# Changing a nanobody against a bacterial SnoaL-like domain protein

The nanobody covered a surface of a bacterial SnoaL-like domain protein made up of a loop, an adjoining helical stretch and neighbouring strands.

Target sequence: MTERYGNADQLRSIDKIRDDHVMALNSGDADAWVAQFADDGVQMPPNAPENVGKTQIGQWSAGFLSTFKVQFELDVDEVRVIGDWAFERGDYVIGLNPVAGGPSMGERGKYITIYHYGDRNGWRIARDIWNSNNPLSA

Starting nanobody: EVQLVESGGGLVQTGDSLRLSCAASGSTISGFEKAWFRQAPGKQRELVARVFYDDGTDYADFAKVRFTISRDTAKQTVYLQMSSLRPEDTAVYYCAVWFPIRSYWGQGTQVTVSS

The target's loop ran from Ala48 to Asn51, its helical stretch ran from Thr55 to Thr67, and its strands contributed residues including Phe68, Leu96 and Met105. Numbering is sequential along each chain and follows no antibody scheme. Each mutant altered the binder and was compared with the incumbent, the best design up to that point. All structures and effects on binding are a model's plausible guesses, not measurements.

## Trp98Phe

Trp98, in the binder's CDR3, lay against target Ala48 and Pro49. With Trp98Phe, the binder was predicted to bind about as before, and the incumbent stayed. Phenylalanine kept those contacts and also reached target Asn47, suggesting that either aromatic ring could cover this loop.

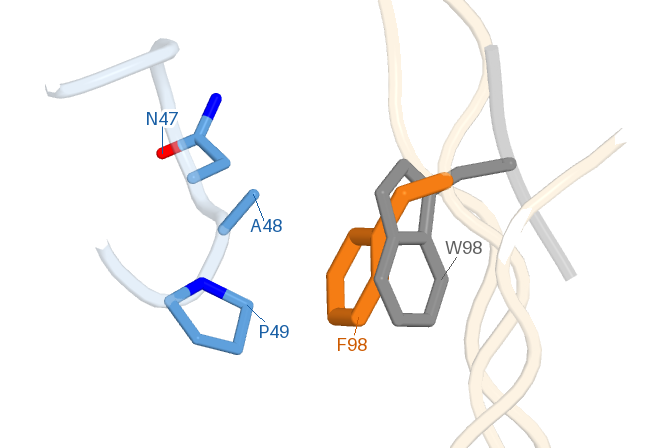
Trp98Phe beside target Asn47, Ala48 and Pro49, with the old side chain gray, the new one orange and target residues blue. Each close-up shows one of several predicted models, with close polar atoms joined by dashes; some don't hold up in repeat predictions, and the text doesn't count them.

## Phe99Val/Pro100Val

In CDR3, Phe99 rested on target Phe68 and Met105, and Pro100 on target Trp60 and Phe64. The mutant's predicted grip was tighter than before, and it became the incumbent. Val99 met target Thr67 and Phe68, Val100 met Phe64, and binder Arg102 gained contact with Met105. Compact, branched side chains may have fitted this largely nonpolar patch better, though neither change could be credited alone.

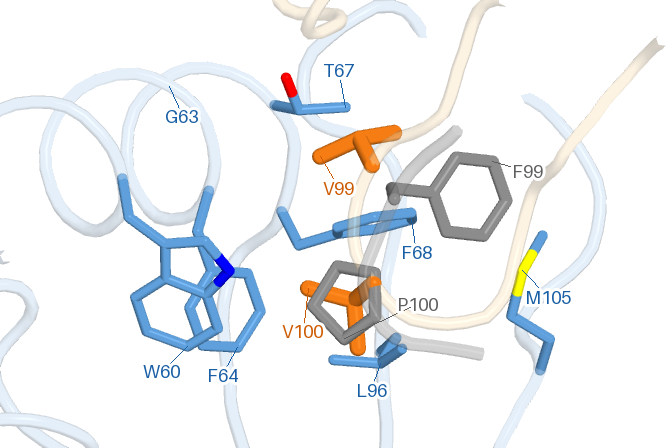
Phe99Val/Pro100Val among target residues including Trp60, Phe64, Thr67, Phe68 and Met105.

## Glu33Arg/Arg102Gly

Glu33 in CDR1 grazed target Trp60, while Arg102 in CDR3 lay across target Phe68 and Met105. All told, the mutant was expected to bind far more weakly, and it was discarded. The model could not place it reliably on the target. The charge reversal, the lost side chain or both could have been responsible.

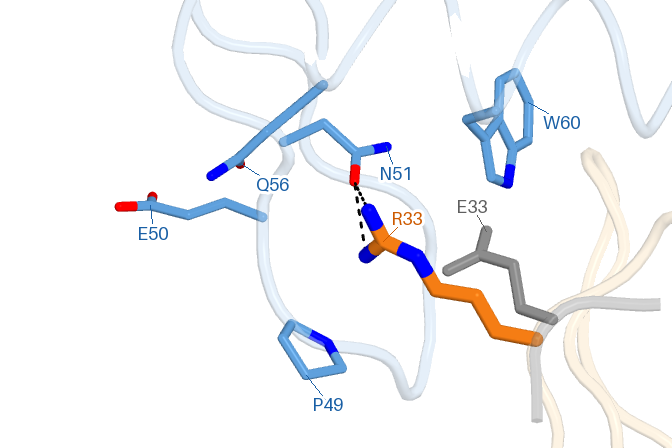
Glu33Arg near target Glu50, Asn51, Gln56 and Trp60.

## Gly56Ser

Gly56, in CDR2, made only glancing contact with target Gln59. Gly56Ser left the modelled hold much looser than the incumbent's and was dropped. Serine hydrogen-bonded to Gln59, and other hydrogen bonds appeared, but binder Leu47, Tyr53 and Asp54 lost contact with target Pro49, Ala62 and Gln59, respectively. The new polar contacts may have been poor compensation for that packing.

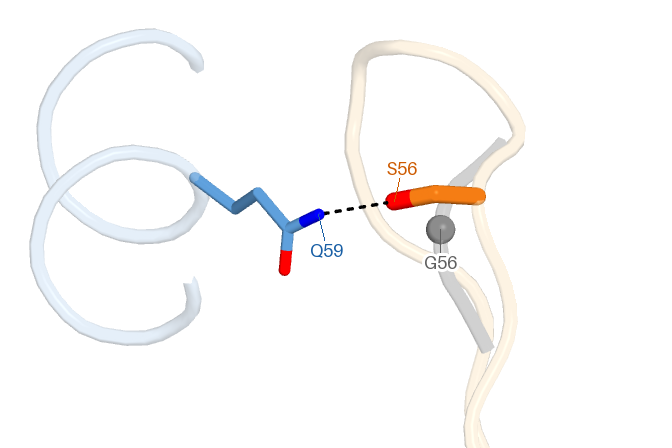
Gly56Ser beside target Gln59.

## Gly31Leu

Gly31, in CDR1, skimmed Gly63, Ser66 and Thr67 on the target's helix. When Gly31Leu was made, predicted binding was far poorer, so glycine stayed. Leucine found no consistent partner on the target. There may have been too little room for it, or the loop may have needed glycine's backbone freedom.

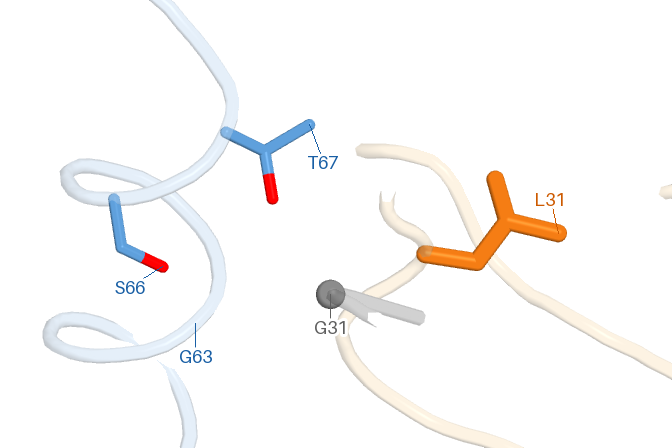
Gly31Leu near target Gly63, Ser66 and Thr67.

## Gly56Leu

The incumbent still had Gly56 at the edge of target Gln59. With Gly56Leu, the binder was predicted to bind more avidly, and this mutant became the incumbent, retaining both valines. Leucine lay against target Thr55, Gln56 and Gln59, and binder Asp54 exchanged its packing against Gln59 for a backbone hydrogen bond. Polar residues also offer methyl and methylene surfaces, which leucine could probably cover where serine was too short and polar.

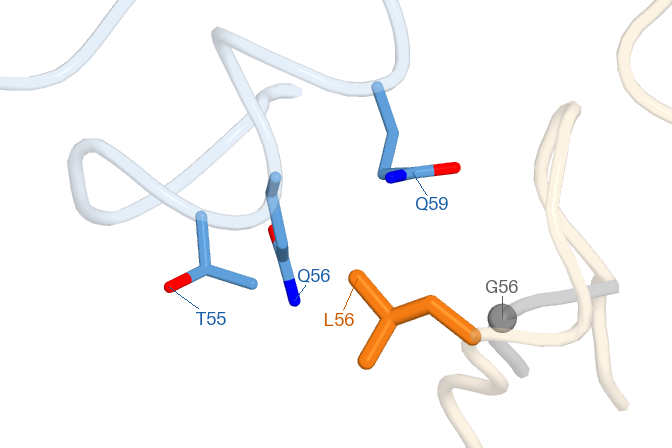
Gly56Leu against target Thr55, Gln56 and Gln59.

## Tyr53Asp

Tyr53, in CDR2, covered target Ala62, Gly63 and Ser66. The Tyr53Asp mutant's computed grip was far looser, and the incumbent stood. Of those partners aspartate kept only Gly63, and the hydrogen bond from binder Asp54 to target Gln59 vanished. Small residues leave a flat patch on a helix, which probably suited a broad ring better than a short, charged group.

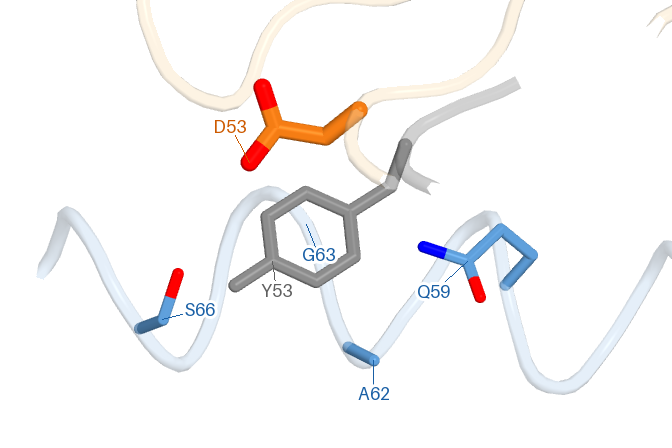
Tyr53Asp near target Gln59, Ala62, Gly63 and Ser66.

## Arg50Ala

Arg50, in CDR2, leaned on target Pro49 and hydrogen-bonded to Asn51 and the backbone of Glu50. Overall, the Arg50Ala mutant was predicted to bind far more weakly and was rejected. No dependable binding arrangement emerged. Alanine has neither arginine's reach nor its side-chain hydrogen-bond donors, so an anchor to the target's loop was probably lost.

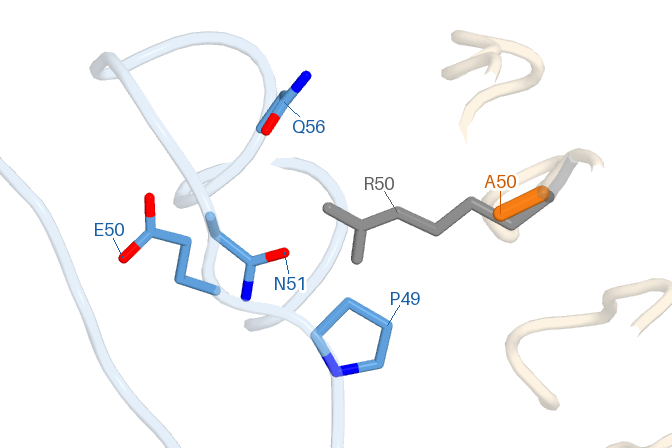
Arg50Ala, laid onto the earlier design's pose, near target Pro49, Glu50, Asn51 and Gln56.

## Arg102Glu

Binder Arg102 rested against target Phe68 and Met105. Arg102Glu left the predicted hold about as it was, and arginine was retained. Glutamate only brushed those residues, so neither positive charge nor close packing seemed essential here. That cast suspicion on Glu33Arg in the earlier pair, although glycine at 102 was never tested alone.

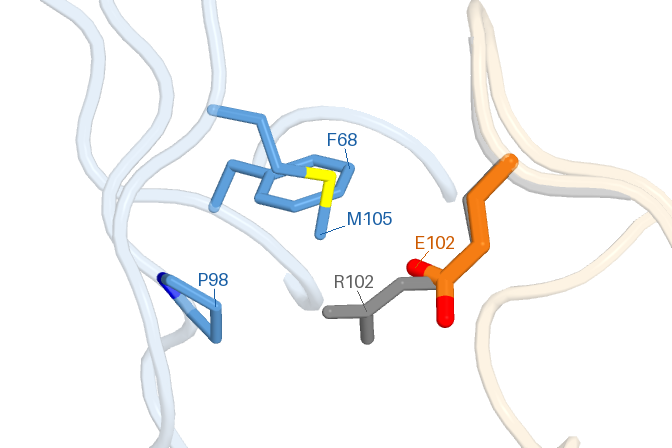
Arg102Glu near target Phe68, Pro98 and Met105.

## Tyr53Ile/Arg102Trp

Tyr53 spanned target Ala62, Gly63 and Ser66, while Arg102 met target Phe68 and Met105. With both changes made, expected binding was much poorer, and neither was kept. Isoleucine retained Ala62 and Gly63 but lost Ser66, whereas tryptophan added target Thr67 and Pro98 to arginine's partners. Losing the tyrosine ring was a plausible cause, given Tyr53Asp, but the bulky tryptophan could not be excluded.

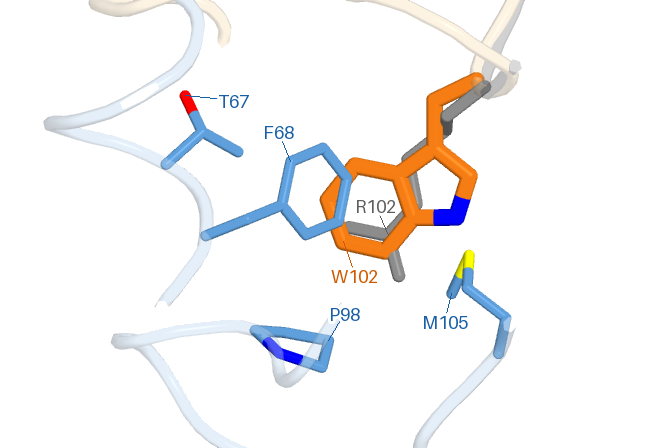
Arg102Trp against target Thr67, Phe68, Pro98 and Met105.

## Gly31Arg

Binder Gly31 now lightly touched target Gly63, Phe64, Ser66 and Thr67. With Gly31Arg, the model suggested far less avid binding, and the incumbent remained. Arginine hydrogen-bonded to Ser66, but binder Tyr53, Val99 and Arg102 lost contact with target Ser66, Thr67 and Phe68, respectively. Although other contacts formed, making room for the side chain may have unsettled the fit along the helix.

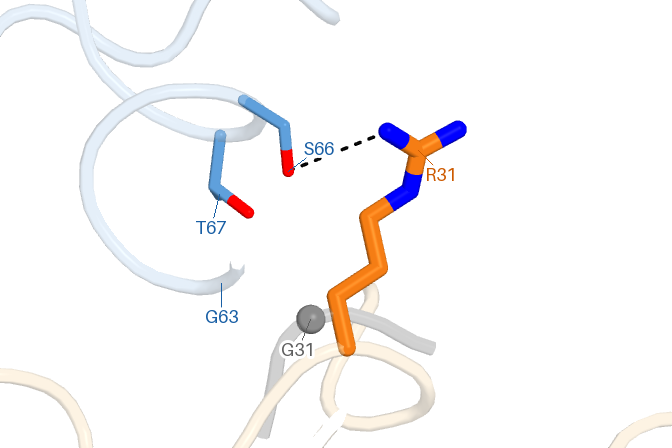
Gly31Arg beside target Gly63, Ser66 and Thr67.

## Leu56Gly/Val99Gly

Leu56 covered target Thr55, Gln56 and Gln59, and Val99 met target Thr67 and Phe68. The double mutant's modelled grip was much looser, so both residues stayed. Gly56 merely grazed Gln59, and Gly99 scarcely reached Phe68. Undoing the favorable leucine change probably explained part of the decline, and stripping nonpolar surface from position 99 may have added to it.

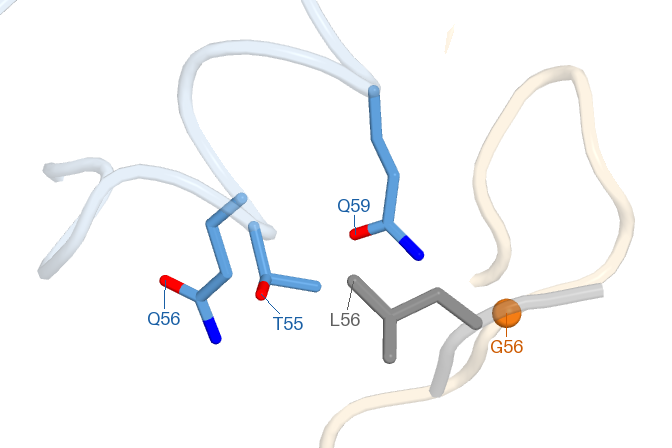
Leu56Gly beside target Thr55, Gln56 and Gln59.

## Arg50Lys

Binder Arg50 combined contact with target Pro49 and hydrogen bonds to Asn51 and the Glu50 backbone. Taken as a whole, the Arg50Lys mutant was computed to bind far more weakly and was set aside. Lysine preserved the charge and the hydrogen bonds but lost Pro49, while binder Val99 and Arg102 slipped from target Thr67 and Phe68. Arginine's flat guanidinium group may have supplied a shape that lysine's amine could not.

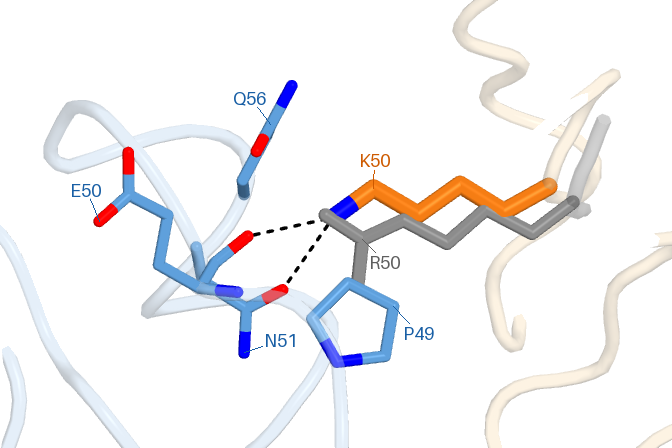
Arg50Lys near target Pro49, Glu50, Asn51 and Gln56.

## Phe52Leu/Ile101Val

Phe52 in CDR2 lay against target Gln56 and Gln59, and Ile101 in CDR3 against target Leu96 and Met105. Phe52Leu/Ile101Val left the predicted hold far looser than the incumbent's and was not adopted. The model settled on no convincing complex. Both changes shrank a nonpolar side chain and may have left gaps, but their effects could not be separated.

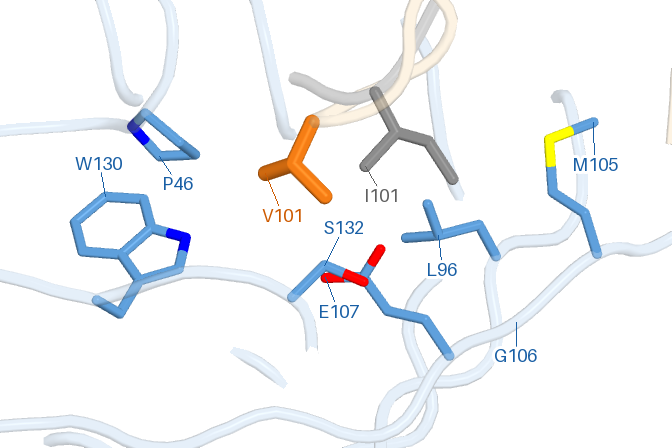
Ile101Val among target residues including Leu96, Met105, Gly106 and Glu107.

## Phe52Thr

The ring of binder Phe52 sat against target Gln56 and Gln59. When Phe52Thr was made, binding was expected to be far poorer, and phenylalanine stayed. The mutant's position on the target was uncertain. Threonine probably could not replace the broad face that the ring offered the glutamines, and losing that face might also explain the preceding result.

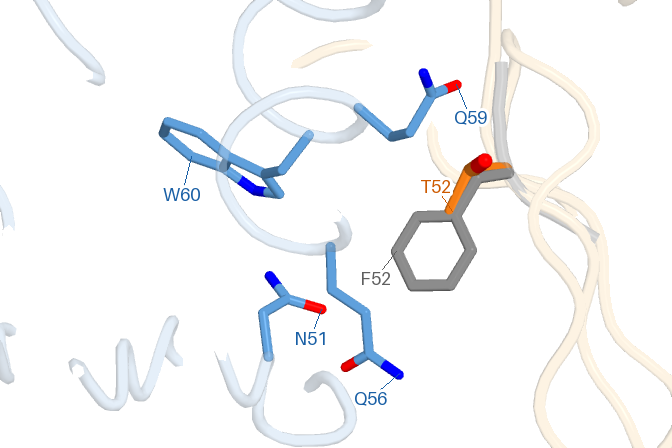
Phe52Thr, laid onto the earlier design's pose, near target Asn51, Gln56, Gln59 and Trp60.

## Gly31Ser

Binder Gly31 lay just within reach of target Gly63, Phe64, Ser66 and Thr67. With Gly31Ser, the binder was predicted to bind much less avidly, and the change was dropped. Serine hydrogen-bonded to Thr67, but binder Tyr53 lost target Ser66 and Arg102 lost target Phe68. Since small, large, polar and nonpolar replacements all fared badly, glycine's minimal size or flexibility probably mattered.

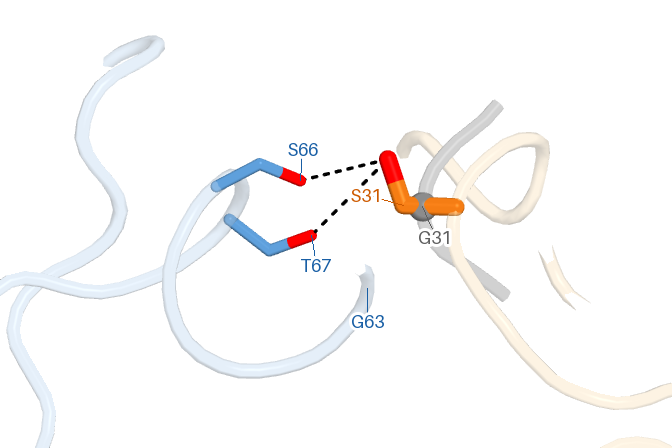
Gly31Ser beside target Gly63, Ser66 and Thr67.

## Tyr53Thr

Binder Tyr53 stretched over target Ala62, Gly63 and Ser66. The Tyr53Thr mutant's predicted grip was far looser, leaving the incumbent in place. Threonine made only faint contact with target Gln59 and Gly63. Like aspartate and isoleucine, it seemed too short to cover the patch.

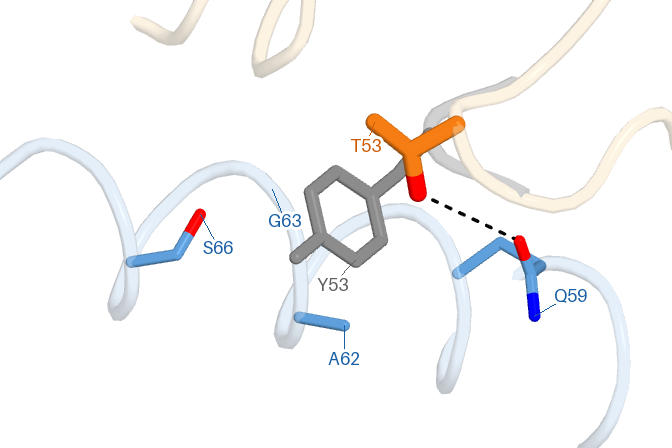
Tyr53Thr near target Gln59, Ala62, Gly63 and Ser66.

## Gly56Leu/Phe99Val/Pro100Val

The best design overall carried Gly56Leu/Phe99Val/Pro100Val. It was predicted to bind far better than the starting nanobody, with a confidently modelled interface.

Final nanobody: EVQLVESGGGLVQTGDSLRLSCAASGSTISGFEKAWFRQAPGKQRELVARVFYDDLTDYADFAKVRFTISRDTAKQTVYLQMSSLRPEDTAVYYCAVWVVIRSYWGQGTQVTVSS

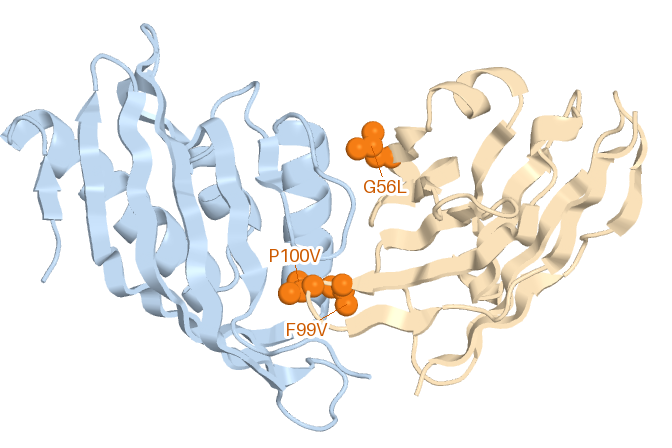
The final complex, with the target pale blue, the binder pale orange and side chains that differ from the start as orange spheres.

## What the target wanted from a binder

At the target's loop, the predictions favored arginine at binder position 50, meeting Pro49, Glu50 and Asn51. Tryptophan or phenylalanine served at binder position 98, and framework Leu47 also touched target Pro49.

Along the helix, they favored broad or nonpolar side chains: binder Phe52 against target Gln56 and Gln59, Leu56 over those glutamines and Thr55, and Tyr53 across Ala62, Gly63 and Ser66. Binder position 31 did best as glycine. Toward the strands, they favored the binder's Val99 and Val100 as a pair against target Phe64, Thr67 and Phe68, with Ile101 retained beside Leu96 and Met105. Binder position 102 accepted either charge.

The predictions argued against replacing the binder's Arg50, even with lysine, shrinking its rings at 52 and 53, or adding a side chain at 31. They also argued against trading packing for a hydrogen bond, since Ser31, Arg31 and Ser56 each formed one with the target and still gave far weaker predicted binding.